The target is a helix-turn-helix transcriptional regulator from Burkholderiaceae.

Target sequence: MNSNDDDALGALEMRMRAIVAENIRAARARRALSQDEMAELAGVHRNYLGSIEREQRNISIESLCKLALALGCEPFELLQTDFTPRRQ

Starting nanobody, numbered sequentially along the chain: QVQLVESGGGLVQAGGSLRLSCVVSGSFLVVVIMGWYRQAPGKQRELVAAIIGGGKLHYVDSVKGRFTISKDNAKKTVYLQMNSLKPEDTADYFCNLRAYSGRVLDVWGQGTQVTVSS

Co-folded model of the target and the binder:
């Protein structure tokens, strides 16, 4: 295992965690939902959502889809750097 | 395509009751969440109550025990029974539908005003 490859992977993962966390926080704030409310609506555990928003874990495809459905957006939109939450 | 029409709002005295209705029209949908939100003047729109897929109910703490969300699938209608109304419940109330139909849908009604006087 190459340590330089692990450093690049880690940096990229951290960047993607930040993008996803920011998009979820923005979309949730647009809807005036607490983390507890968002987690219940999406069918995910609150601590899991909290760790995603604190950039402390990778999101699974399943959870990305659950959150996107509850937020009313497409899952790929939560992966974009220029995500704009839908009106209302 | 998909439309939501709310009704049942109005002026009511504190302690009174109102029943809001939201009629859903449109194509076949896989409904994910049906809910009621409200927006008071100068405030952000907030969730009031929701029916989550599979029938689980959610209420914001300030309305628990006073409000009941329900649905009638045959009439394609979502209801919000509001009892023991308080002046702080005064707001525009909006029905919302999150659904899937080959794409993710987020549909809002136009709202119905509830004014609670003391």

Every structure and binding outcome here is computed, not measured.

What happens when the nanobody takes the replacements I33V and H58N? Ile33 in CDR1 rests against the target's Leu41 and Ala70, while His58 in CDR2 lies against target Glu40 and hydrogen-bonds to it.

Result: The pair is predicted to be strongly deleterious, and the model cannot place the variant reliably. Both new side chains are smaller and may leave gaps, though either could be responsible.

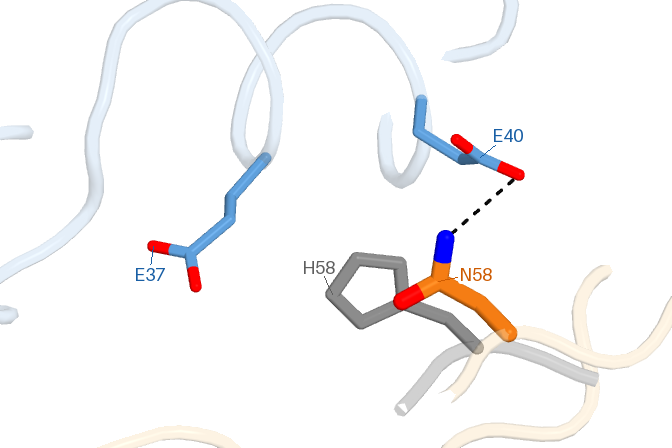
H58N near target Glu37 and Glu40, with the old side chain in gray, the new one in orange and target residues in blue. Dashes in these pictures mark polar contacts in a single prediction; the text follows the consensus of the predictions, so the two can differ.

How do A50L and H58I compare with the starting design? Ala50 in CDR2 only grazes target Leu41, and His58 has its hydrogen bond to target Glu40.

Result: Binding is predicted to diminish, with no dependable pose. Isoleucine's side chain cannot hydrogen-bond to a glutamate, and leucine may need more room than position 50 offers.

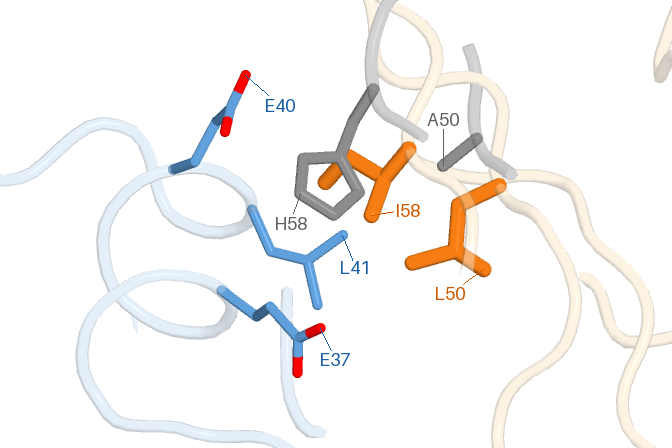
H58I and A50L with target Glu37, Glu40 and Leu41.

What do I52F and V104D do? Ile52 in CDR2 sits against target Glu40 and Leu41. Val104 in CDR3 nestles among target Leu69, Gly72, Cys73 and Glu74, and its backbone hydrogen-bonds to Glu74.

Result: This variant is far less likely to bind, by the model, and its placement is uncertain. Aspartate would bring a negative charge to a partly greasy site beside target Glu74, a plausible penalty, but the bulk of Phe52 may also matter.

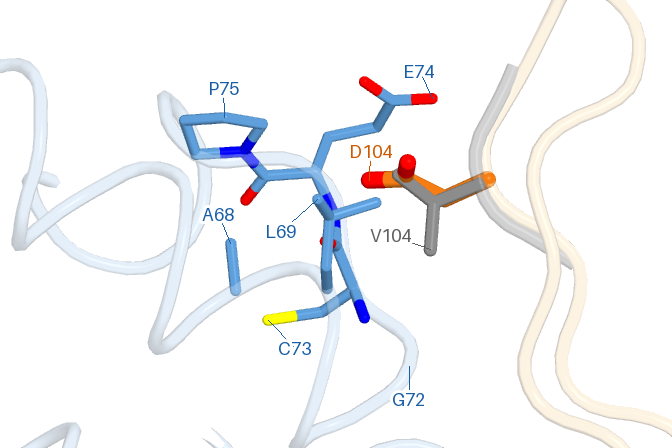
V104D near target Leu69, Gly72, Cys73 and Glu74, with the variant laid onto the earlier design's pose.

What is the effect of D106F alone? Asp106 in CDR3 forms a salt bridge with target Arg31 and leans on target Gly72.

Result: The replacement is expected to reduce affinity, and no convincing complex emerges. The likely cost is trading a charge partner for the target's arginine for a large, uncharged ring.

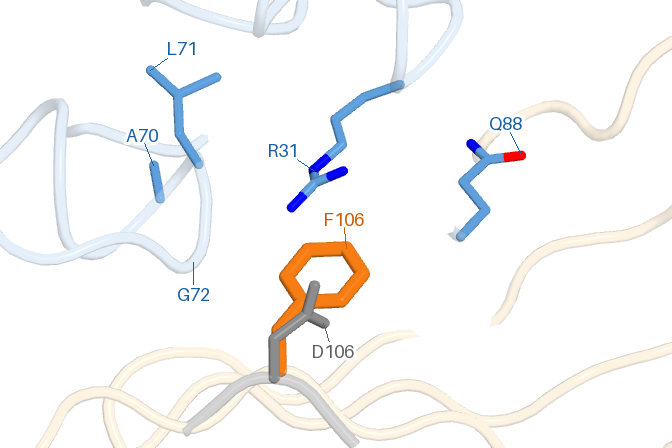
D106F near target Arg31, Leu71 and Gly72.

How does I52T fare? It puts a smaller, more polar side chain where Ile52 meets target Glu40 and Leu41.

Result: I52T is predicted to be beneficial and joins the running best. Thr52 merely brushes target Leu41, but contacts shift elsewhere: the binder's His58 gains a hydrogen bond to target Glu37, and its Arg98 reaches target Gly72. Meanwhile, binder Gln44 and Leu47 lose their packing with target Ala32 and Leu41, respectively. The gain may come from this resettling more than from threonine itself.

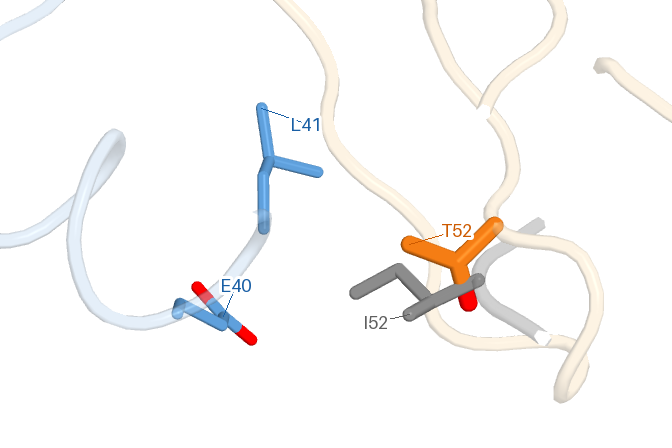
I52T with target Glu40 and Leu41.

With Thr52 in place, what does V32L do? Val32 in CDR1 makes a hydrophobic contact with target Leu69.

Result: It is predicted to destabilize the complex severely, leaving the binding geometry unresolved. Leucine is just as nonpolar as valine, so its extra length or different branching is the likelier problem.

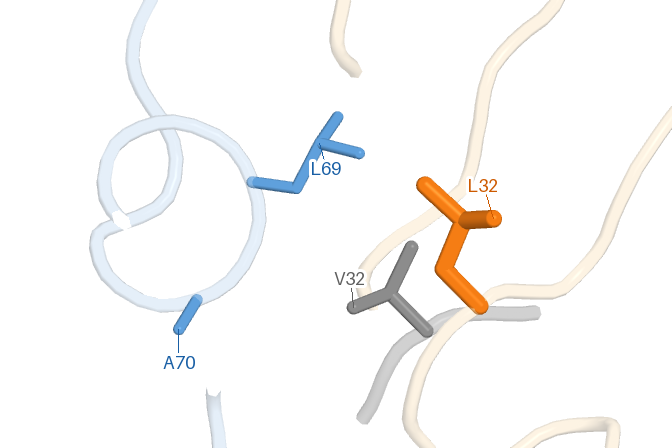
V32L near target Leu69 and Ala70.

What comes of Y100W and V104Y in CDR3? Tyr100 lies against target Leu69, which Val104 also touches along with the target's stretch from Gly72 to Glu74.

Result: The model makes binding much less likely and settles on no trustworthy arrangement. Enlarging two side chains that share the target's Leu69 could crowd the site, though their effects cannot be separated.

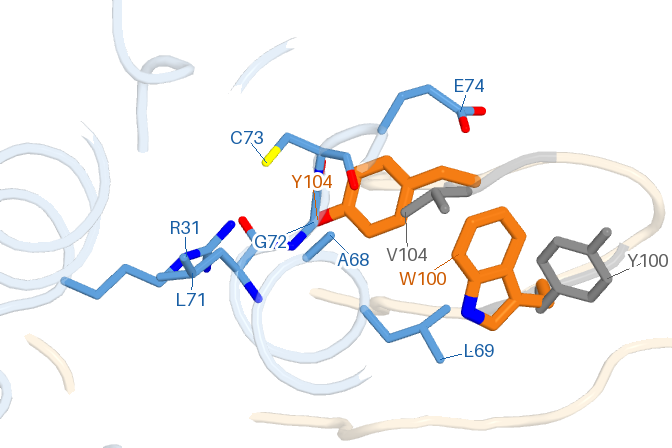
V104Y and Y100W near target Leu69, Gly72, Cys73 and Glu74, with the variant laid onto the earlier design's pose.

How does the nanobody respond to L57W and R103A? Leu57 in CDR2 only skims target Glu40, and Arg103 in CDR3 is similarly marginal at target Glu74.

Result: Together they are predicted to diminish binding. Trp57 and Ala103 keep the same faint contacts, so the contacts do not explain the drop. Losing a positive charge near target Glu74 is one possibility.

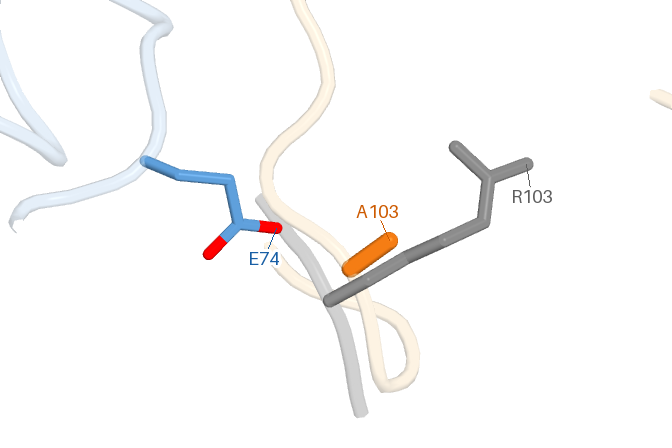
R103A beside target Glu74.

What about R103L with D106Y? Arg103 is at the fringe of target Glu74, while Asp106 pairs with target Arg31 and touches target Gly72.

Result: Affinity is expected to fall sharply, and the model finds no reliable docking. As with D106F, a ring displaces the salt-bridging aspartate, which may account for some of the loss. The removal of Arg103 could add to it.

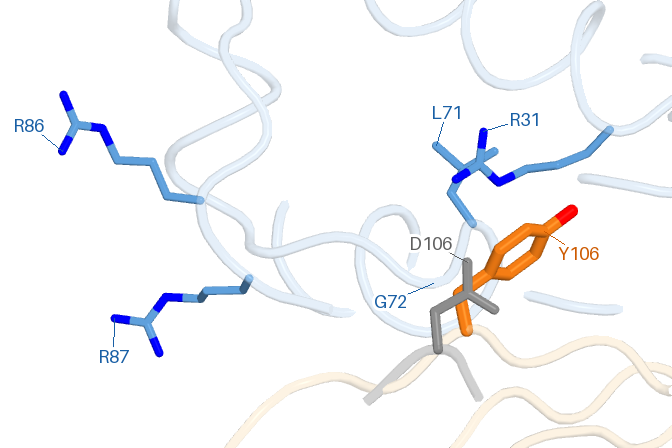
D106Y near target Arg31, Gly72 and Arg86.

Where do K56R and L57Y lead? Lys56 in CDR2 rests on target Glu40, which its neighbor Leu57 hardly reaches.

Result: The pair is predicted to be neutral, so the running best stays as it is. Arg56 lightly brushes the target from Glu40 to Gly43, and Tyr57 remains peripheral to target Glu40. Keeping a positive charge near that glutamate may be why little changes.

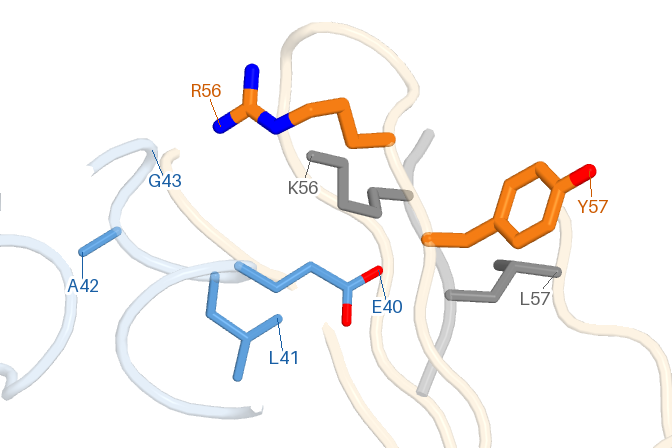
K56R and L57Y with target Glu40, Leu41, Ala42 and Gly43.

What follows from L57H and R98I? Leu57 has only its glancing contact with target Glu40. Arg98 in CDR3 hydrogen-bonds to the backbone of target Ala70 and presses against target Gly72 and Arg31, bringing two positive charges close together.

Result: This variant is predicted to boost binding, and both replacements enter the running best. Ile98 keeps the contacts with target Arg31 and Gly72, while His57 stays marginal. Relief of charge repulsion plausibly outweighs losing the hydrogen bond and binder Tyr100's contact with target Leu69, although R98I is never tested alone.

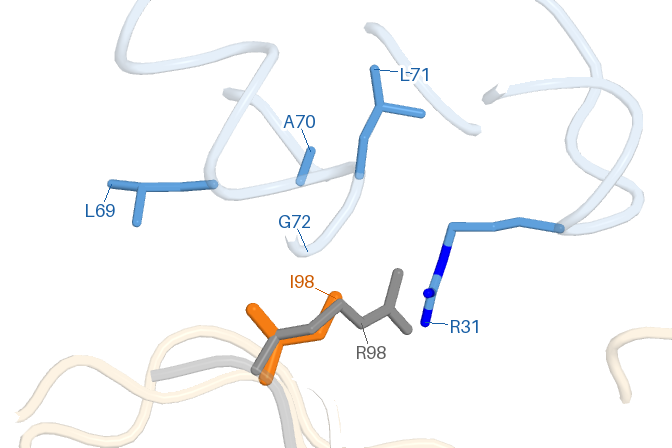
R98I with target Arg31, Ala70 and Gly72.

What happens with N96R and V107R in CDR3? Asn96 hydrogen-bonds to target Arg31, and Val107 makes no consistent contact with the target.

Result: The combination is predicted to be highly deleterious, with no credible pose. Arg96 would put a positive charge where a hydrogen-bond partner for target Arg31 stood, which suggests repulsion again. Arg107 may contribute too.

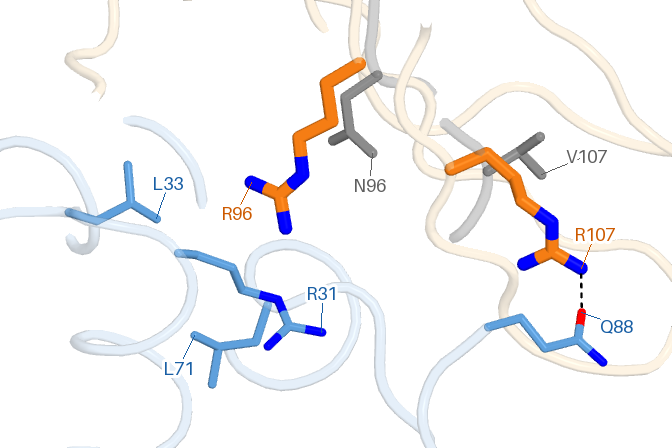
N96R and V107R near target Arg31, Leu33 and Gln88.

How do T52I and H58Y work together? Thr52 is just within reach of target Leu41, and His58 now lies against target Glu37 and hydrogen-bonds to it.

Result: They are expected to enhance affinity, and both are carried forward. The restored Ile52 again contacts target Glu40 and Leu41. Tyr58 keeps the hydrogen bond to target Glu37 and lies across both Glu37 and Glu40, a job suited to a broad ring with a polar tip.

The binder's framework also engages more closely. Its Tyr37 hydrogen-bonds to target Arg31 and touches target Leu33, and its Leu47 meets target Glu37. The improvement may therefore reflect a better fit across this whole face.

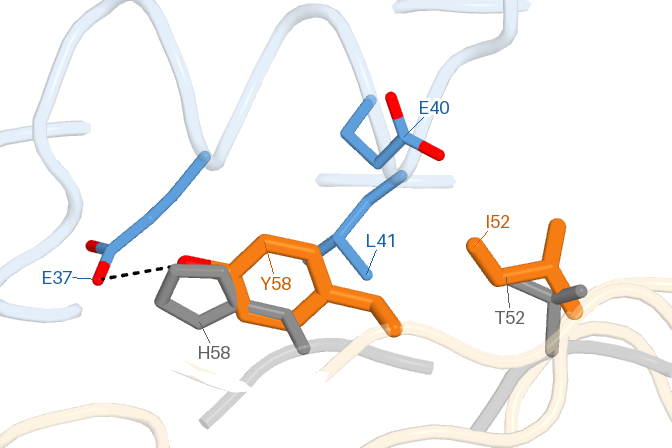
H58Y and T52I with target Glu37, Glu40 and Leu41.

On this new background, what do V32L and K56L do? Val32 still contacts target Leu69, and Lys56 forms a salt bridge with target Glu40.

Result: Binding is predicted to weaken. Leu32 does keep the contact with target Leu69, but Leu56 has no lasting hold on the target. The missing salt bridge is a reasonable suspect, though V32L was unfavorable by itself earlier and may share the responsibility.

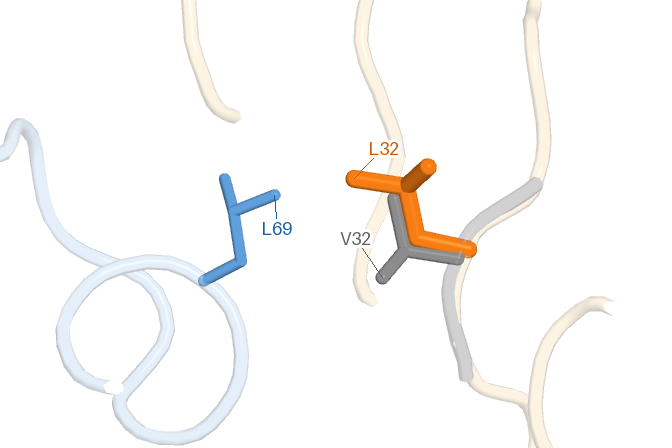
V32L beside target Leu69.

What does I52T do now that His57, Tyr58 and Ile98 are present? Once again, the old residue is an isoleucine resting on target Glu40 and Leu41.

Result: This time the replacement is predicted to destabilize the complex. Thr52 only grazes target Leu41, binder Tyr37 loses target Leu33, and binder Leu47 loses target Glu37 and Leu41. The same replacement helped the starting design, so the preference at 52 depends on context. Here isoleucine seems to support the framework's fit as well as its own contacts.

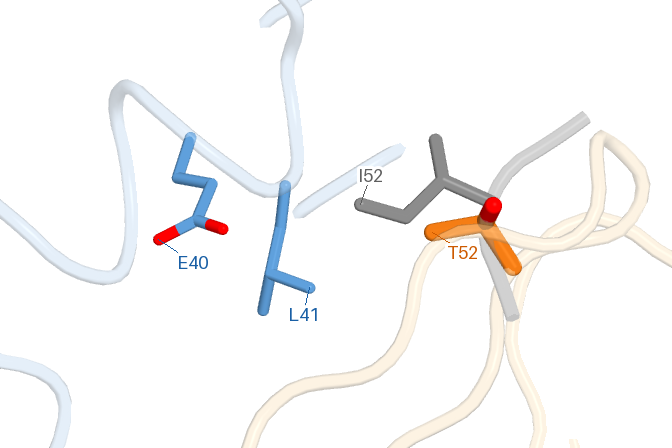
I52T next to target Glu40 and Leu41.

How do I52V and D106T compare with the running best? Ile52 spans target Glu40 and Leu41, while Asp106 has its salt bridge to target Arg31 and its contact with target Gly72.

Result: A large loss of affinity is predicted. Val52 retains only target Leu41, and Thr106 hydrogen-bonds to the backbone of target Gly72 but gives up the salt bridge. Even a small polar residue may be a poor substitute for the charge at 106, although the shorter Val52 clouds that reading.

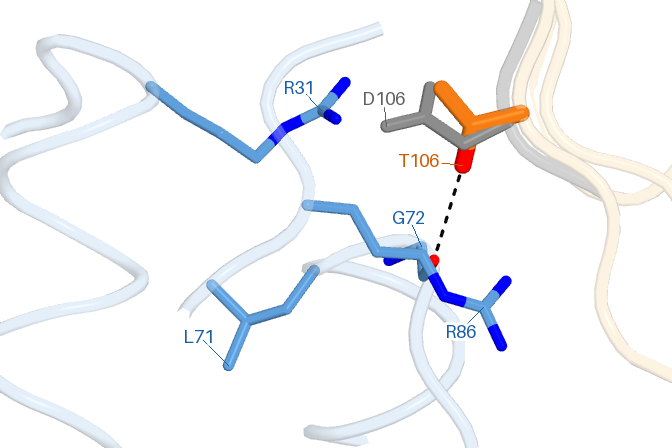
D106T with target Arg31 and Gly72.

What is the effect of I33F with I52V? Ile33 and Ile52 both lean on target Leu41, and Ile52 also reaches target Glu40.

Result: By the model, this variant is much less likely to bind. Phe33 and Val52 both still touch target Leu41, but Val52 loses target Glu40. Further away, binder Leu47 parts from target Glu37 and binder Trp108 from target Gln88. Reshaping the side chains around the target's Leu41 may shift the nanobody enough to loosen distant contacts.

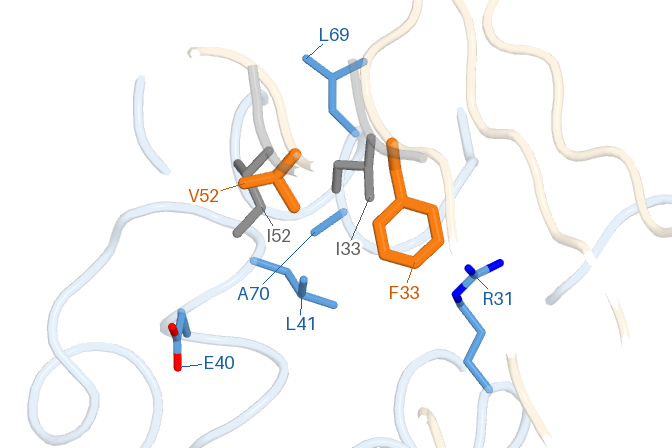
I33F and I52V with target Glu40, Leu41 and Ala70.

What do I52T and Y58N do as a pair? Ile52 covers target Glu40 and Leu41, while Tyr58 hydrogen-bonds to target Glu37 and rests on both glutamates.

Result: The pair is predicted to be deleterious. Thr52 keeps only a faint touch on target Leu41, and Asn58 contacts and hydrogen-bonds to target Glu40, leaving Glu37 behind. Binder Ala50 gains a contact with target Leu41, but binder Leu47 loses it and binder Tyr37 loses target Leu33. Since I52T alone is already unfavorable here, the cost of Y58N is unclear.

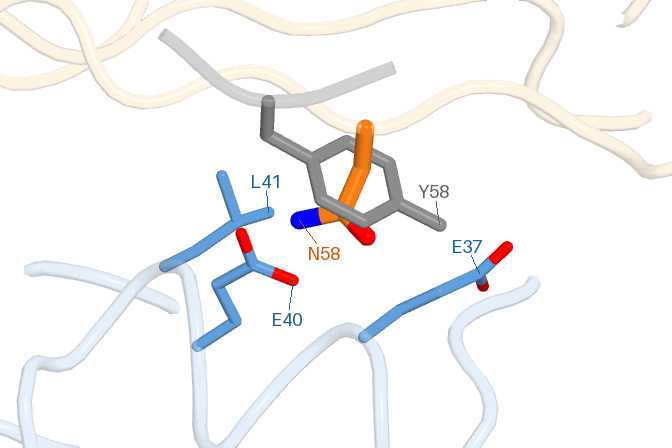
Y58N with target Glu37, Glu40 and Leu41.

The best design overall is the one produced by T52I and H58Y. With position 52 back at isoleucine, it differs from the start by L57H, H58Y and R98I. It is predicted to bind far better than the starting nanobody, with moderate confidence in the modelled interface.

Final sequence: QVQLVESGGGLVQAGGSLRLSCVVSGSFLVVVIMGWYRQAPGKQRELVAAIIGGGKHYYVDSVKGRFTISKDNAKKTVYLQMNSLKPEDTADYFCNLIAYSGRVLDVWGQGTQVTVSS

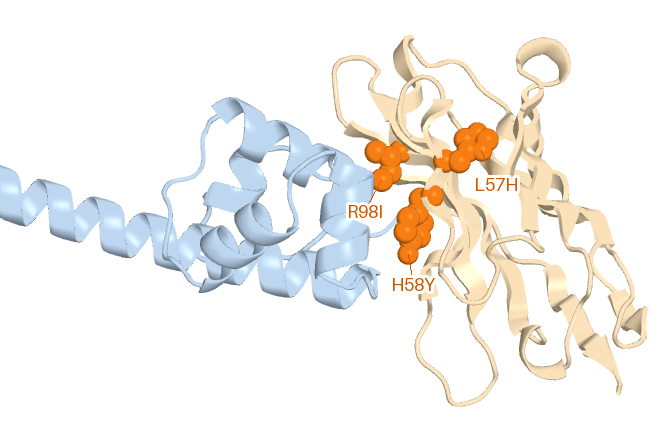
The whole final complex, with the target in pale blue, the binder in pale orange and the side chains that differ from the start as orange spheres.

So what does this target want from a binder? Around the target's Arg31, the predictions favor negative or polar partners: Asp106 for a salt bridge, and Asn96 and Tyr37 for hydrogen bonds. Nearby, they favor an uncharged side chain such as Ile98. Along the target's acidic Glu37 and Glu40, they favor a hydrogen-bonding ring at binder position 58 and a positive charge at 56.

The target's nonpolar spots appear to suit modest aliphatic side chains. Binder Ile33, Leu47 and, in the final context, Ile52 gather around target Leu41. Binder Val32 and Val104 meet target Leu69, with the backbone of Val104 also bonding to target Glu74, while binder Trp108 rests on target Gln88.

The predictions argue against positive charge near target Arg31, giving up Asp106, and lengthening Val32. Variants with aromatic rings at binder positions 33, 52 or 104 also fare poorly, though always in company with another replacement. Finally, as position 52 shows, a preference seen in one background is worth checking again once the neighbors change.